# Shaping a nanobody against a Fido domain protein

The target is a Fido domain-containing protein from *Methanothrix thermoacetophila*, possibly just one domain of it. The site spans helices and neighboring loops, mixing acidic and hydrophobic side chains.

Target: MTRYKITAEMIIEIHDLLGPDLEIQGIRDKGTLDYLVERINKERDVFKRAAWALYLADQHPFWDGQKRTAFYLADMILRADGSTYMKSKIRSYRC

Starting nanobody: QVQLQESGGGLVQAGGSLRLSCAASGNTSDILSTGWYRQAPGKERELVAGILSDGPTIYADSVKGRFTISRDNAKNTVYLQMNSLKPEDTAVYYCAVRARDSEHPDLREKYWGQGTQVTVSS

Predicted complex (target, then binder):
């Protein structure tokens, strides 16, 4: 079974949809974003992949909206890799 | 610049269906993601569904399994198929896109449609 591959563009576009409602949006730290993508894609364990996605909230690749983006990305990884175990904990993190 | 034209809203009984359309014009090759949002009276606007530039879709939990977002690139139109509608789905529905700035590729501009009312009666 092929693991769901994450790209930097995918994360940026999730942030485009969920992040702050600003007329113009940019990226604060593309290098950090690229690093997180590499770590997520290198990790084989679905729960560790989701944990790397949640770590995005602490690394601030965007100016704002990191938590919403991190939460949805982690949830998407868990759904795409066939696990719902951590859904309730991820939603609590958003709050 | 991008212009969005929404259509397909209206009054429908609970359990019914509607299909919203969001037709884009202008610099449509710059469009990256498209989202449908909704805002009910007294509530914050929320993302309902989105479709990423390379095809993946995302949904709010409240609509998952009932709503489907899709895209017709030939018509530059994004659809929201809304099935099994509930009174709680009553809101103004907005489409929005993020489009890249061709001179500054790290910048993403947001464009909104005018909104279309969806009313679900019990």
């Amino acid at each position: 079974m092929t693991r769901y591959k994450i790209t930097a563009e995918m994360i940026i576009e999730i942030h485009d949809l969920l992040g702050p409602d600003l007329e113009i949006q940019g990226i604060r730290d593309k290098g950090t974003l690229d690093y997180l993508v590499e770590r997520i894609n290198k990790e084989r364990d679905v729960f560790k992949r989701a944990a790397w996605a949640l770590y995005l909230a602490d690394q601030h690749p965007f100016w704002d909206g990191q938590k919403r983006t991190a939460f949805y990305l982690a949830d998407m990884i868990l759904r795409a890799d066939g696990s719902t175990y951590m859904k309730s904990k991820i939603r609590s993190y958003r709050c | 610049q991008v212009q969005l034209q929404e259509s397909g809203g209206g009054l429908v009984q609970a359990g019914g269906s509607l299909r919203l359309s969001c037709a884009a014009s202008g610099n449509t090759s710059d469009i990256l993601s498209t989202g449908w949002y909704r805002q009910a009276p007294g509530k914050e606007r929320e993302l309902v569904a989105g479709i990423l530039s390379d095809g993946p879709t995302i949904y709010a939990d409240s609509v998952k399994g009932r709503f489907t977002i899709s895209r017709d690139n030939a018509k530059n139109t994004v659809y929201l198929q809304m099935n099994s509608l509930k009174p709680e789905d009553t809101a103004v529905y907005y489409c929005a896109v993020r489009a890249r700035d061709s001179e500054h590729p790290d910048l993403r501009e947001k464009y909104w449609g005018q909104g279309t009312q969806v009313t679900v009666s019990s």

Numbering is sequential along each chain, not an antibody scheme. All structures and binding outcomes here are computed predictions, not measurements.

Initially, the binder's CDR1 and CDR2 loops cover target Glu13 and Leu17, CDR3 reaches target Asp16 and the loop beyond, and the framework meets target Leu17 and Asp21. Each variant is made from the parent, the best design so far, and its mutations carry forward only if it becomes the new parent.

## Variant 1

Problem: Does leucine 32 to methionine weaken or strengthen the binder's grip?

Solution: Neither; the predicted grip is essentially unchanged. In CDR1, Leu32 grazes target Glu9 and Glu13. The flexible methionine settles against Glu13, to no evident benefit.

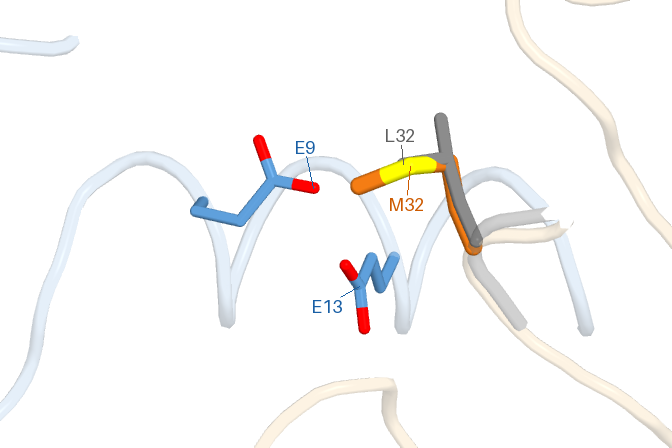
Leucine 32 to methionine, with the old side chain gray, the new one orange, and target Glu9 and Glu13 blue. Dashes in these pictures mark polar contacts in a single prediction; the text follows the consensus of the predictions, so the two can differ.

## Variant 2

Problem: What happens to binding when the binder carries glutamate 109 to aspartate?

Solution: Predicted binding stays level. Either acid at this CDR3 position only brushes target Glu23 and Ile24, so shortening it probably matters little.

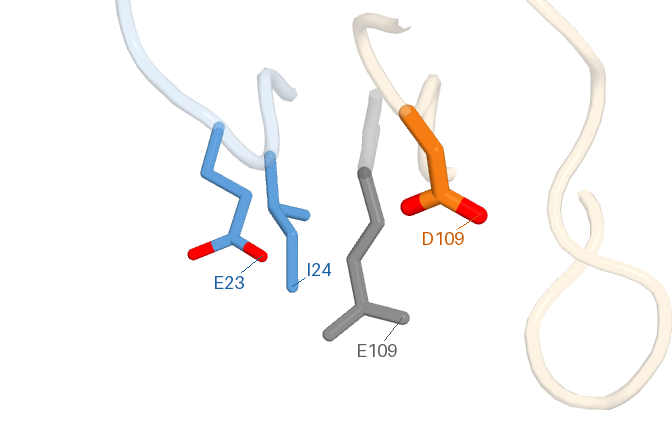
Glutamate 109 to aspartate, near target Glu23 and Ile24.

## Variant 3

Problem: For serine 33 to threonine, which way does binding move?

Solution: No real change is predicted. Threonine keeps this CDR1 position against target Glu13 and Leu17, adding packing and a hydrogen bond with Asp16. Extra contacts need not make a better design.

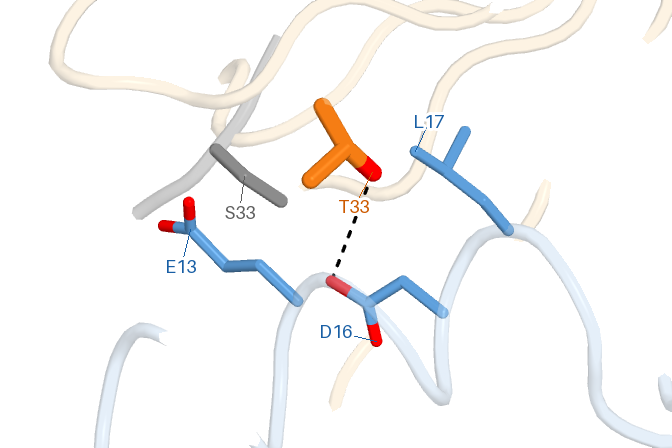
Serine 33 to threonine, with target Glu13, Asp16 and Leu17.

## Variant 4

Problem: Is combining glycine 50 to aspartate, serine 53 to asparagine and arginine 108 to serine neutral for binding?

Solution: No, it is predicted to be highly detrimental. In the parent, Gly50 lies near target Leu17, Ser53 hydrogen-bonds to target Glu13, and Arg108 forms salt bridges with target Glu9 and Asp16. The variant cannot be placed reliably, so a penalty for charge beside Leu17 is only a guess.

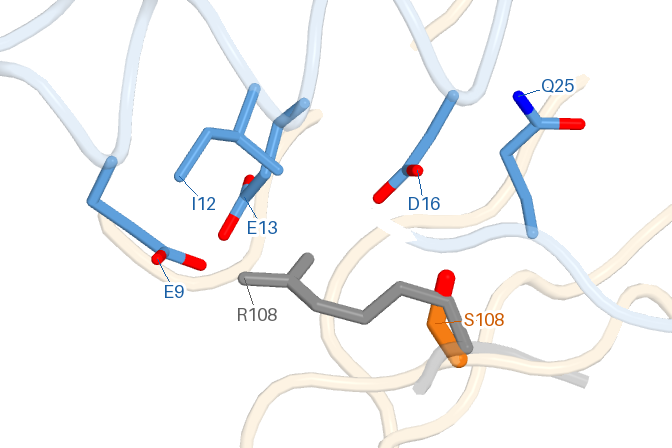
Arginine 108 to serine, overlaid on the parent's pose, with target Glu9 and Asp16.

## Variant 5

Problem: Classify the combined effect on affinity of threonine 34 to isoleucine, arginine 98 to histidine and arginine 108 to asparagine: enhancing, neutral or detrimental?

Solution: Neutral, as modelled. In CDR3, Asn108 trades arginine's salt bridges for a hydrogen bond to target Asp16. His98 bonds to the Asp16 backbone and rests against target Leu17, perhaps compensating. Binder position 34 remains peripheral.

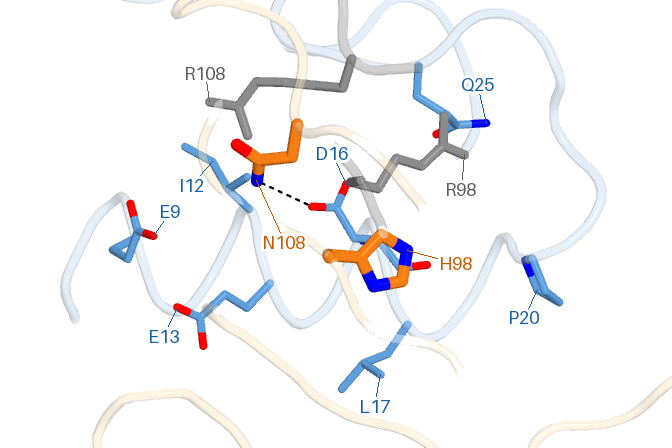
Arginine 108 to asparagine and arginine 98 to histidine, with target Glu9, Asp16 and Leu17.

## Variant 6

Problem: Do glycine 50 to tyrosine, isoleucine 58 to methionine and arginine 98 to lysine weaken or strengthen the grip?

Solution: They greatly weaken the predicted grip. The parent's Ile58 lies against target Leu17 and Tyr72, and its Arg98 against target Asp16. No trustworthy pose emerges for the variant. Binder position 50 may lack room for a side chain, though neither replacement was tested alone.

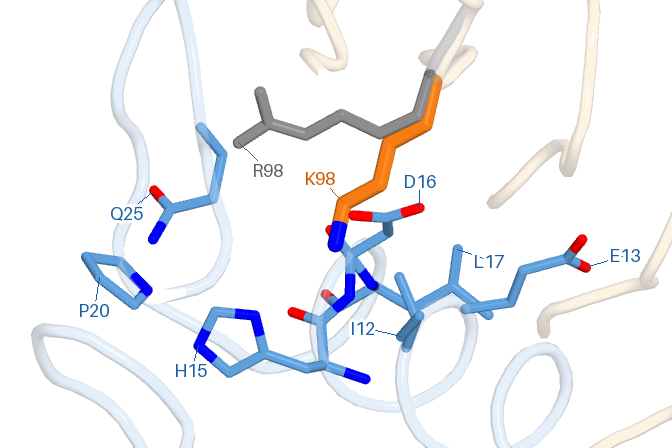
Arginine 98 to lysine, overlaid on the parent's pose, with target Asp16 and Leu17.

## Variant 7

Problem: What happens to binding with arginine 108 to lysine?

Solution: Predicted binding improves, and this becomes the parent. Lys108 keeps the salt bridge to target Asp16, loses the one to Glu9, and moves its backbone hydrogen bond from target Gln25 to Glu23. The pose shifts, bringing binder Leu52 and Ile58 onto target Ile14, and binder Leu47 onto target Tyr72. This hydrophobic repacking may explain the gain.

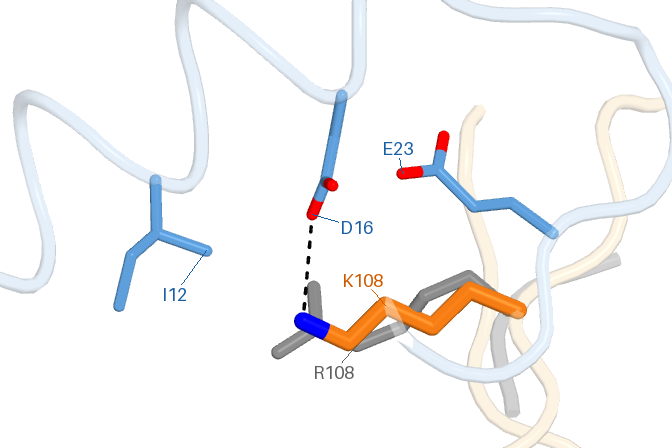
Arginine 108 to lysine, with the old binder overlaid on the new pose, near target Asp16 and Glu23.

## Variant 8

Problem: For serine 33 to tyrosine with serine 53 to arginine, give the direction of any change in binding.

Solution: Downward: predicted binding deteriorates. Tyr33 adds contacts with target Glu13 and Asp16, but Arg53 in CDR2 loses serine's side-chain hydrogen bond to Glu13. A short hydroxyl may suit that acid better than a long cation, or tyrosine may be too bulky.

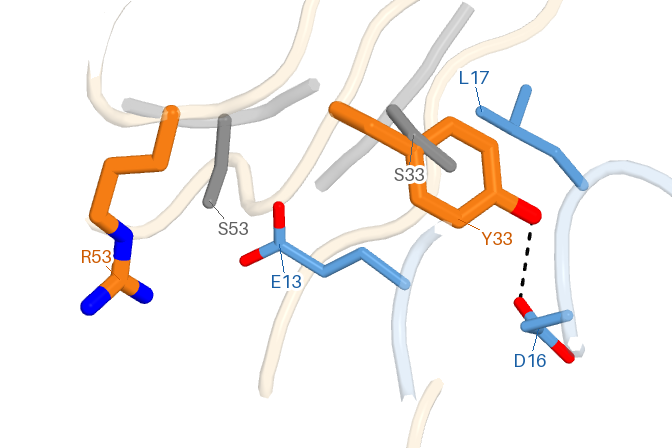
Serine 33 to tyrosine and serine 53 to arginine, with target Glu13, Asp16 and Leu17.

## Variant 9

Problem: Are isoleucine 58 to tryptophan, tyrosine 59 to isoleucine and lysine 110 to histidine together neutral?

Solution: No, they are computed to be very harmful. In CDR2, Ile58 touches target Ile14, Tyr72 and Met76, whereas Trp58 keeps only Tyr72, and Ile59 loses tyrosine's contact with target Arg79. In the shifted pose, His110 trades bonds to the target backbone for contacts with Asp16 and Pro20. Poorer CDR2 packing is a plausible cause.

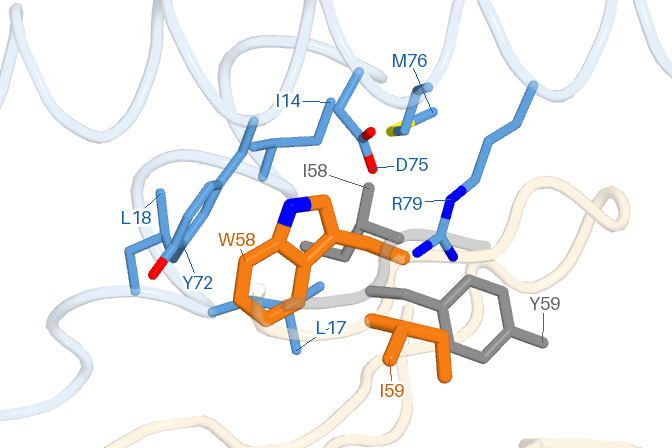
Isoleucine 58 to tryptophan and tyrosine 59 to isoleucine, with target Ile14, Tyr72, Met76 and Arg79.

## Variant 10

Problem: Classify leucine 52 to serine, serine 102 to proline and lysine 110 to arginine together: enhancing, neutral or detrimental?

Solution: Strongly detrimental to predicted affinity. Ser52 hydrogen-bonds to target Glu13 but gives up leucine's hydrophobic contact with Met10 and Ile14, probably a poor trade. The pose shifts, and Arg110 merely rests on target Pro20, without lysine's hydrogen bonds. Binder position 102 makes no lasting contact either way.

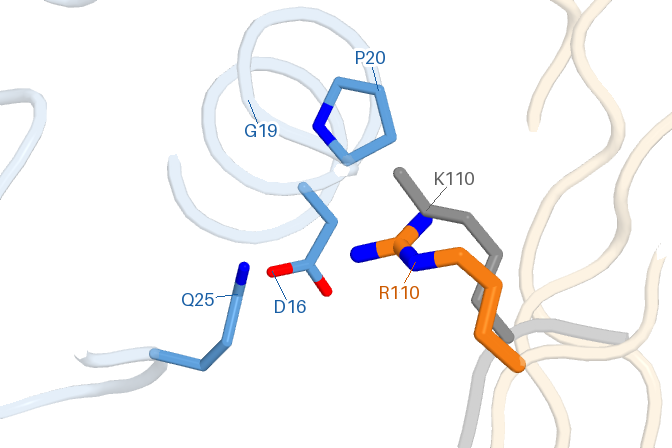
Lysine 110 to arginine, with the old binder overlaid on the new pose, near target Gly19 and Pro20.

## Variant 11

Problem: Do glycine 35 to threonine, aspartate 54 to proline and arginine 98 to glutamate weaken or strengthen the grip?

Solution: They sharply weaken the modelled grip. Arg98 bonds to the target backbone and pairs with target Glu23. In the shifted pose, Glu98 instead sits near target Glu13 and Asp16, where repulsion is likely. Pro54 gains contact with target Met10, while Thr35 only skims target Leu17.

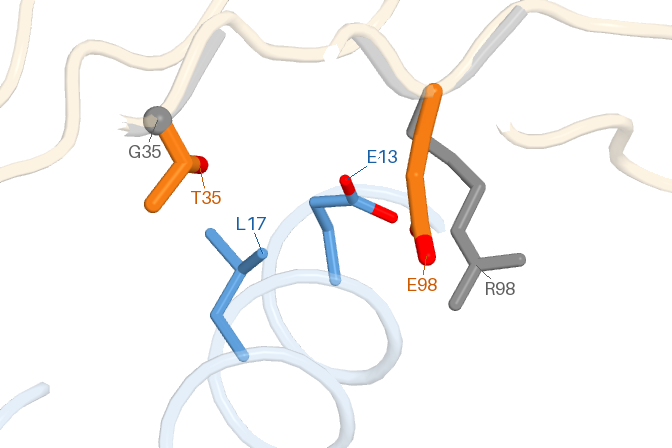
Arginine 98 to glutamate and glycine 35 to threonine, with the old binder overlaid on the new pose, near target Glu13 and Leu17.

## Variant 12

Problem: What happens to binding with aspartate 54 to tyrosine, tyrosine 59 to arginine and aspartate 106 to leucine?

Solution: Binding is expected to deteriorate. Arg59 still lies against target Arg79 but now brings a like charge. That may outweigh Tyr54's new contact with target Glu9. Binder position 106 stays marginal.

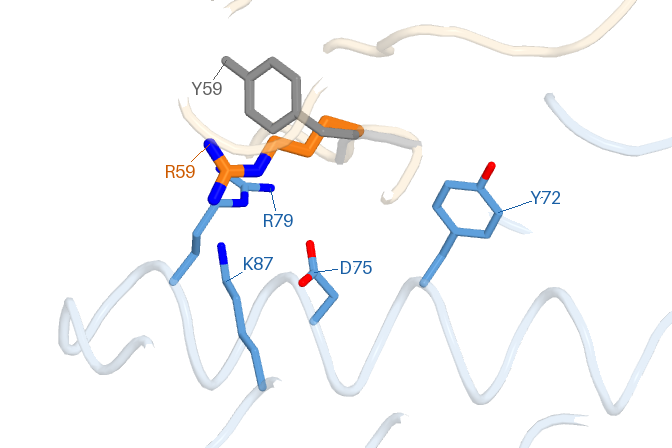
Tyrosine 59 to arginine, with the old binder overlaid on the new pose, near target Asp75 and Arg79.

## Variant 13

Problem: For aspartate 106 to alanine with lysine 110 to alanine, which way does binding move?

Solution: Predicted binding holds about steady. Ala106 has no stable contact, and Ala110 loses lysine's hydrogen bonds to the backbone of target Leu17, Gly19 and Asp21. Those bonds may be worth little, or a new salt bridge from binder Lys108 to target Glu9 may compensate.

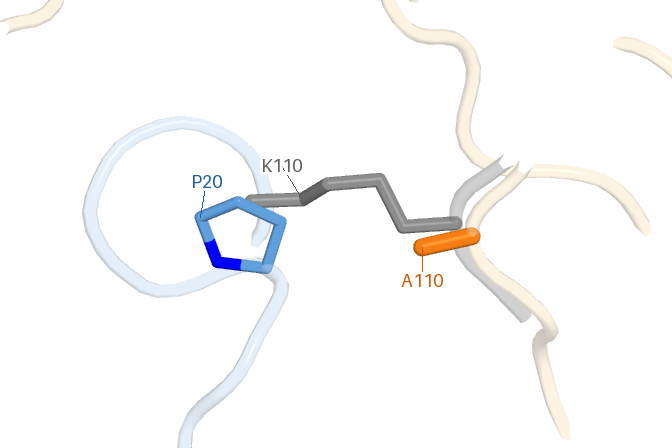
Lysine 110 to alanine, with the old binder overlaid on the new pose, near target Pro20.

## Variant 14

Problem: Is leucine 32 to phenylalanine plus lysine 110 to tyrosine a neutral change?

Solution: No, it is predicted to be beneficial, and both mutations enter the parent. Tyr110 lies against target Asp16, Gly19 and Pro20 and hydrogen-bonds to the Asp16 backbone. As the pose shifts, framework Tyr37 meets target Pro20 and framework Arg45 pairs with target Asp21. Aromatic rings pack well against proline, and Phe32 hardly reaches the target, but neither mutation is tested alone.

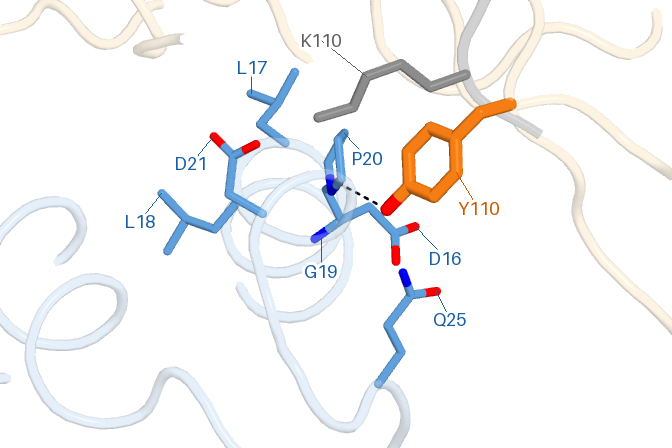
Lysine 110 to tyrosine, with target Asp16, Gly19 and Pro20.

## Variant 15

Problem: Is tyrosine 59 to methionine enhancing, neutral or detrimental for affinity?

Solution: Neutral, by prediction. In this parent, Tyr59 only grazes target Tyr72 and Arg79, and methionine grazes Tyr72, so there is apparently little to lose.

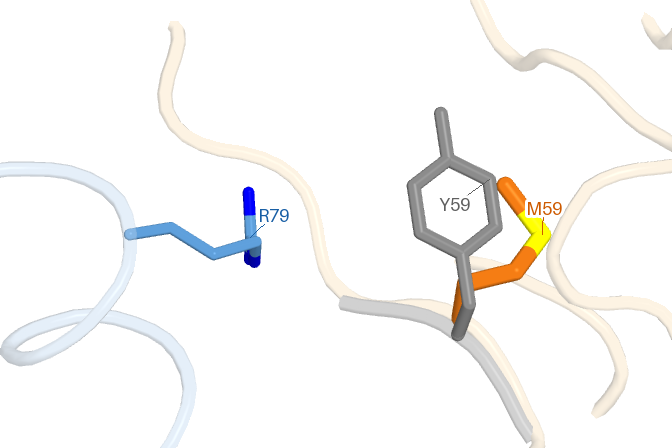
Tyrosine 59 to methionine, near target Arg79.

## Variant 16

Problem: Do phenylalanine 32 to leucine, serine 33 to arginine and threonine 57 to phenylalanine weaken or strengthen the grip?

Solution: They weaken the predicted grip severely. Arg33 gains salt bridges with target Glu13 and Asp16 but leaves Leu17. Phe57 loses a backbone hydrogen bond to target Arg79, and Leu32 makes no steady contact. Packing on target Met10 and Ile14 also diminishes, which the new charge pairs seemingly cannot offset.

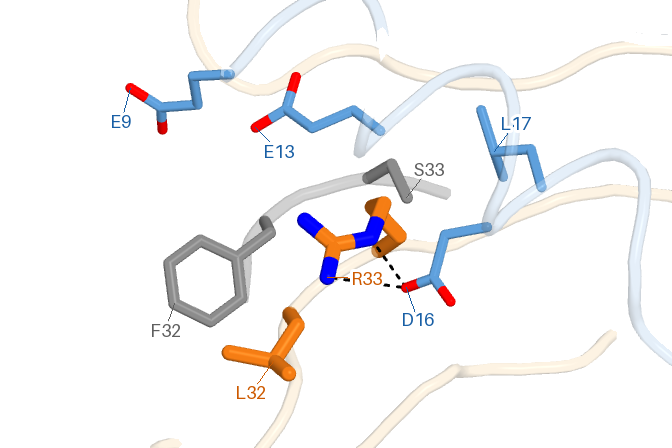
Serine 33 to arginine and phenylalanine 32 to leucine, with target Glu13, Asp16 and Leu17.

## Variant 17

Problem: What happens to binding with leucine 52 to alanine, tyrosine 59 to tryptophan and tyrosine 110 to arginine?

Solution: Predicted binding falls steeply. In a shifted pose, Arg110 bonds to the target backbone and pairs with target Asp21, while Trp59's backbone bonds to target Tyr72. However, Ala52 misses target Met10 and Ile14, and tyrosine's packing on target Pro20 disappears. Polar contacts again seem a poor substitute for nonpolar fit.

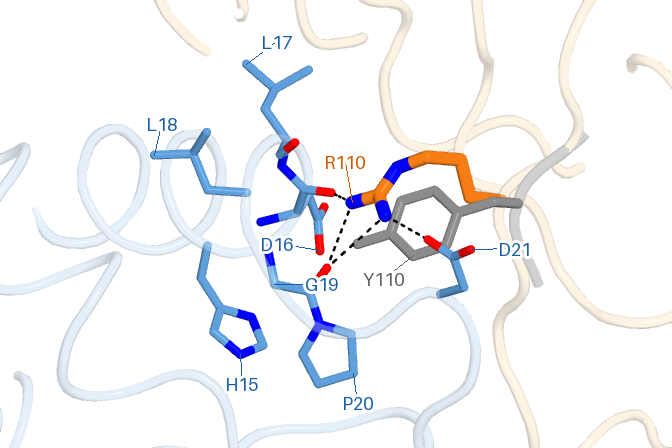
Tyrosine 110 to arginine, with the old binder overlaid on the new pose, near target Asp16, Pro20 and Asp21.

## Variant 18

Problem: For phenylalanine 32 to asparagine with serine 33 to glutamine, give the direction of any change in binding.

Solution: Downward: computed binding worsens. Asn32 remains peripheral, and Gln33 adds a hydrogen bond to the backbone of target Glu13, but binder Tyr110 loses its packing on target Asp16. A longer side chain at binder position 33 may disturb its neighbors.

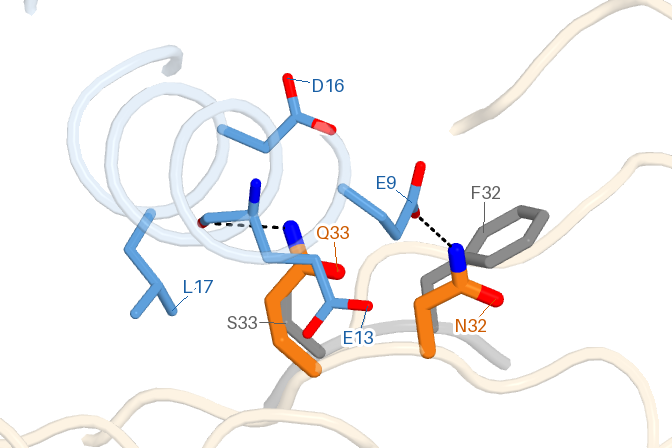
Serine 33 to glutamine and phenylalanine 32 to asparagine, with target Glu13, Asp16 and Leu17.

## Variant 19

Problem: Are proline 56 to phenylalanine, histidine 104 to isoleucine and lysine 108 to arginine together neutral?

Solution: No, they are predicted to be beneficial, and all are kept. In CDR2, Phe56 retains proline's contact with target Met76 and also reaches Tyr4. Arg108 pairs with target Glu9 as well as Asp16, while Ile104 has no stable contact. Wider packing and charge pairing may both help, although lysine was favored at binder position 108 in an earlier setting.

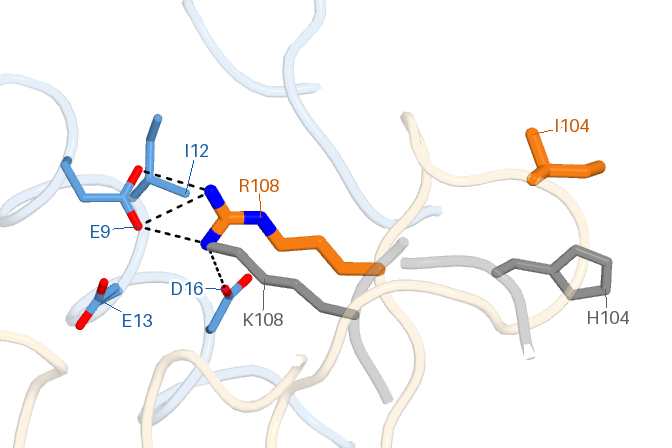
Lysine 108 to arginine and histidine 104 to isoleucine, with target Glu9 and Asp16.

## What this target wants

Variant 19 is the best overall, with predicted binding far better than the start. Its net mutations are leucine 32 to phenylalanine, proline 56 to phenylalanine, histidine 104 to isoleucine and lysine 110 to tyrosine.

Final nanobody: QVQLQESGGGLVQAGGSLRLSCAASGNTSDIFSTGWYRQAPGKERELVAGILSDGFTIYADSVKGRFTISRDNAKNTVYLQMNSLKPEDTAVYYCAVRARDSEIPDLREYYWGQGTQVTVSS

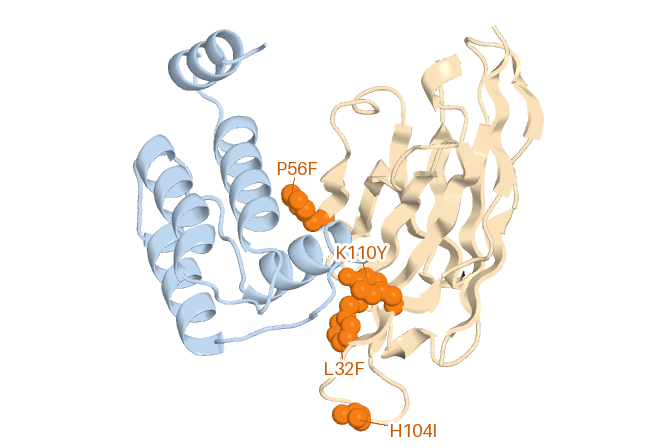
The final complex, with the target pale blue, the binder pale orange and side chains that differ from the start as orange spheres.

The predictions favor hydrophobic coverage of the target's helices: binder Leu52 on target Met10, Leu47 and Ile58 around target Leu17 and Tyr72, and Phe56 on target Met76 and nearby Tyr4. Around target Pro20 they favor aromatic rings, supplied by binder Tyr37, Tyr110 and Trp112.

For the target's acids, they favor binder Arg98 and a positive residue at 108 beside target Asp16, although a histidine and asparagine pair is tolerated. Beside target Glu13, they favor small hydroxyl side chains at binder positions 33 and 53.

They disfavor variants that replace the binder's Gly50, shrink Leu52, enlarge position 33 beyond threonine, or carry tryptophan at 58, glutamate at 98, or arginine at 59 or 110. These warnings all come from combined mutations, so individual blame remains uncertain.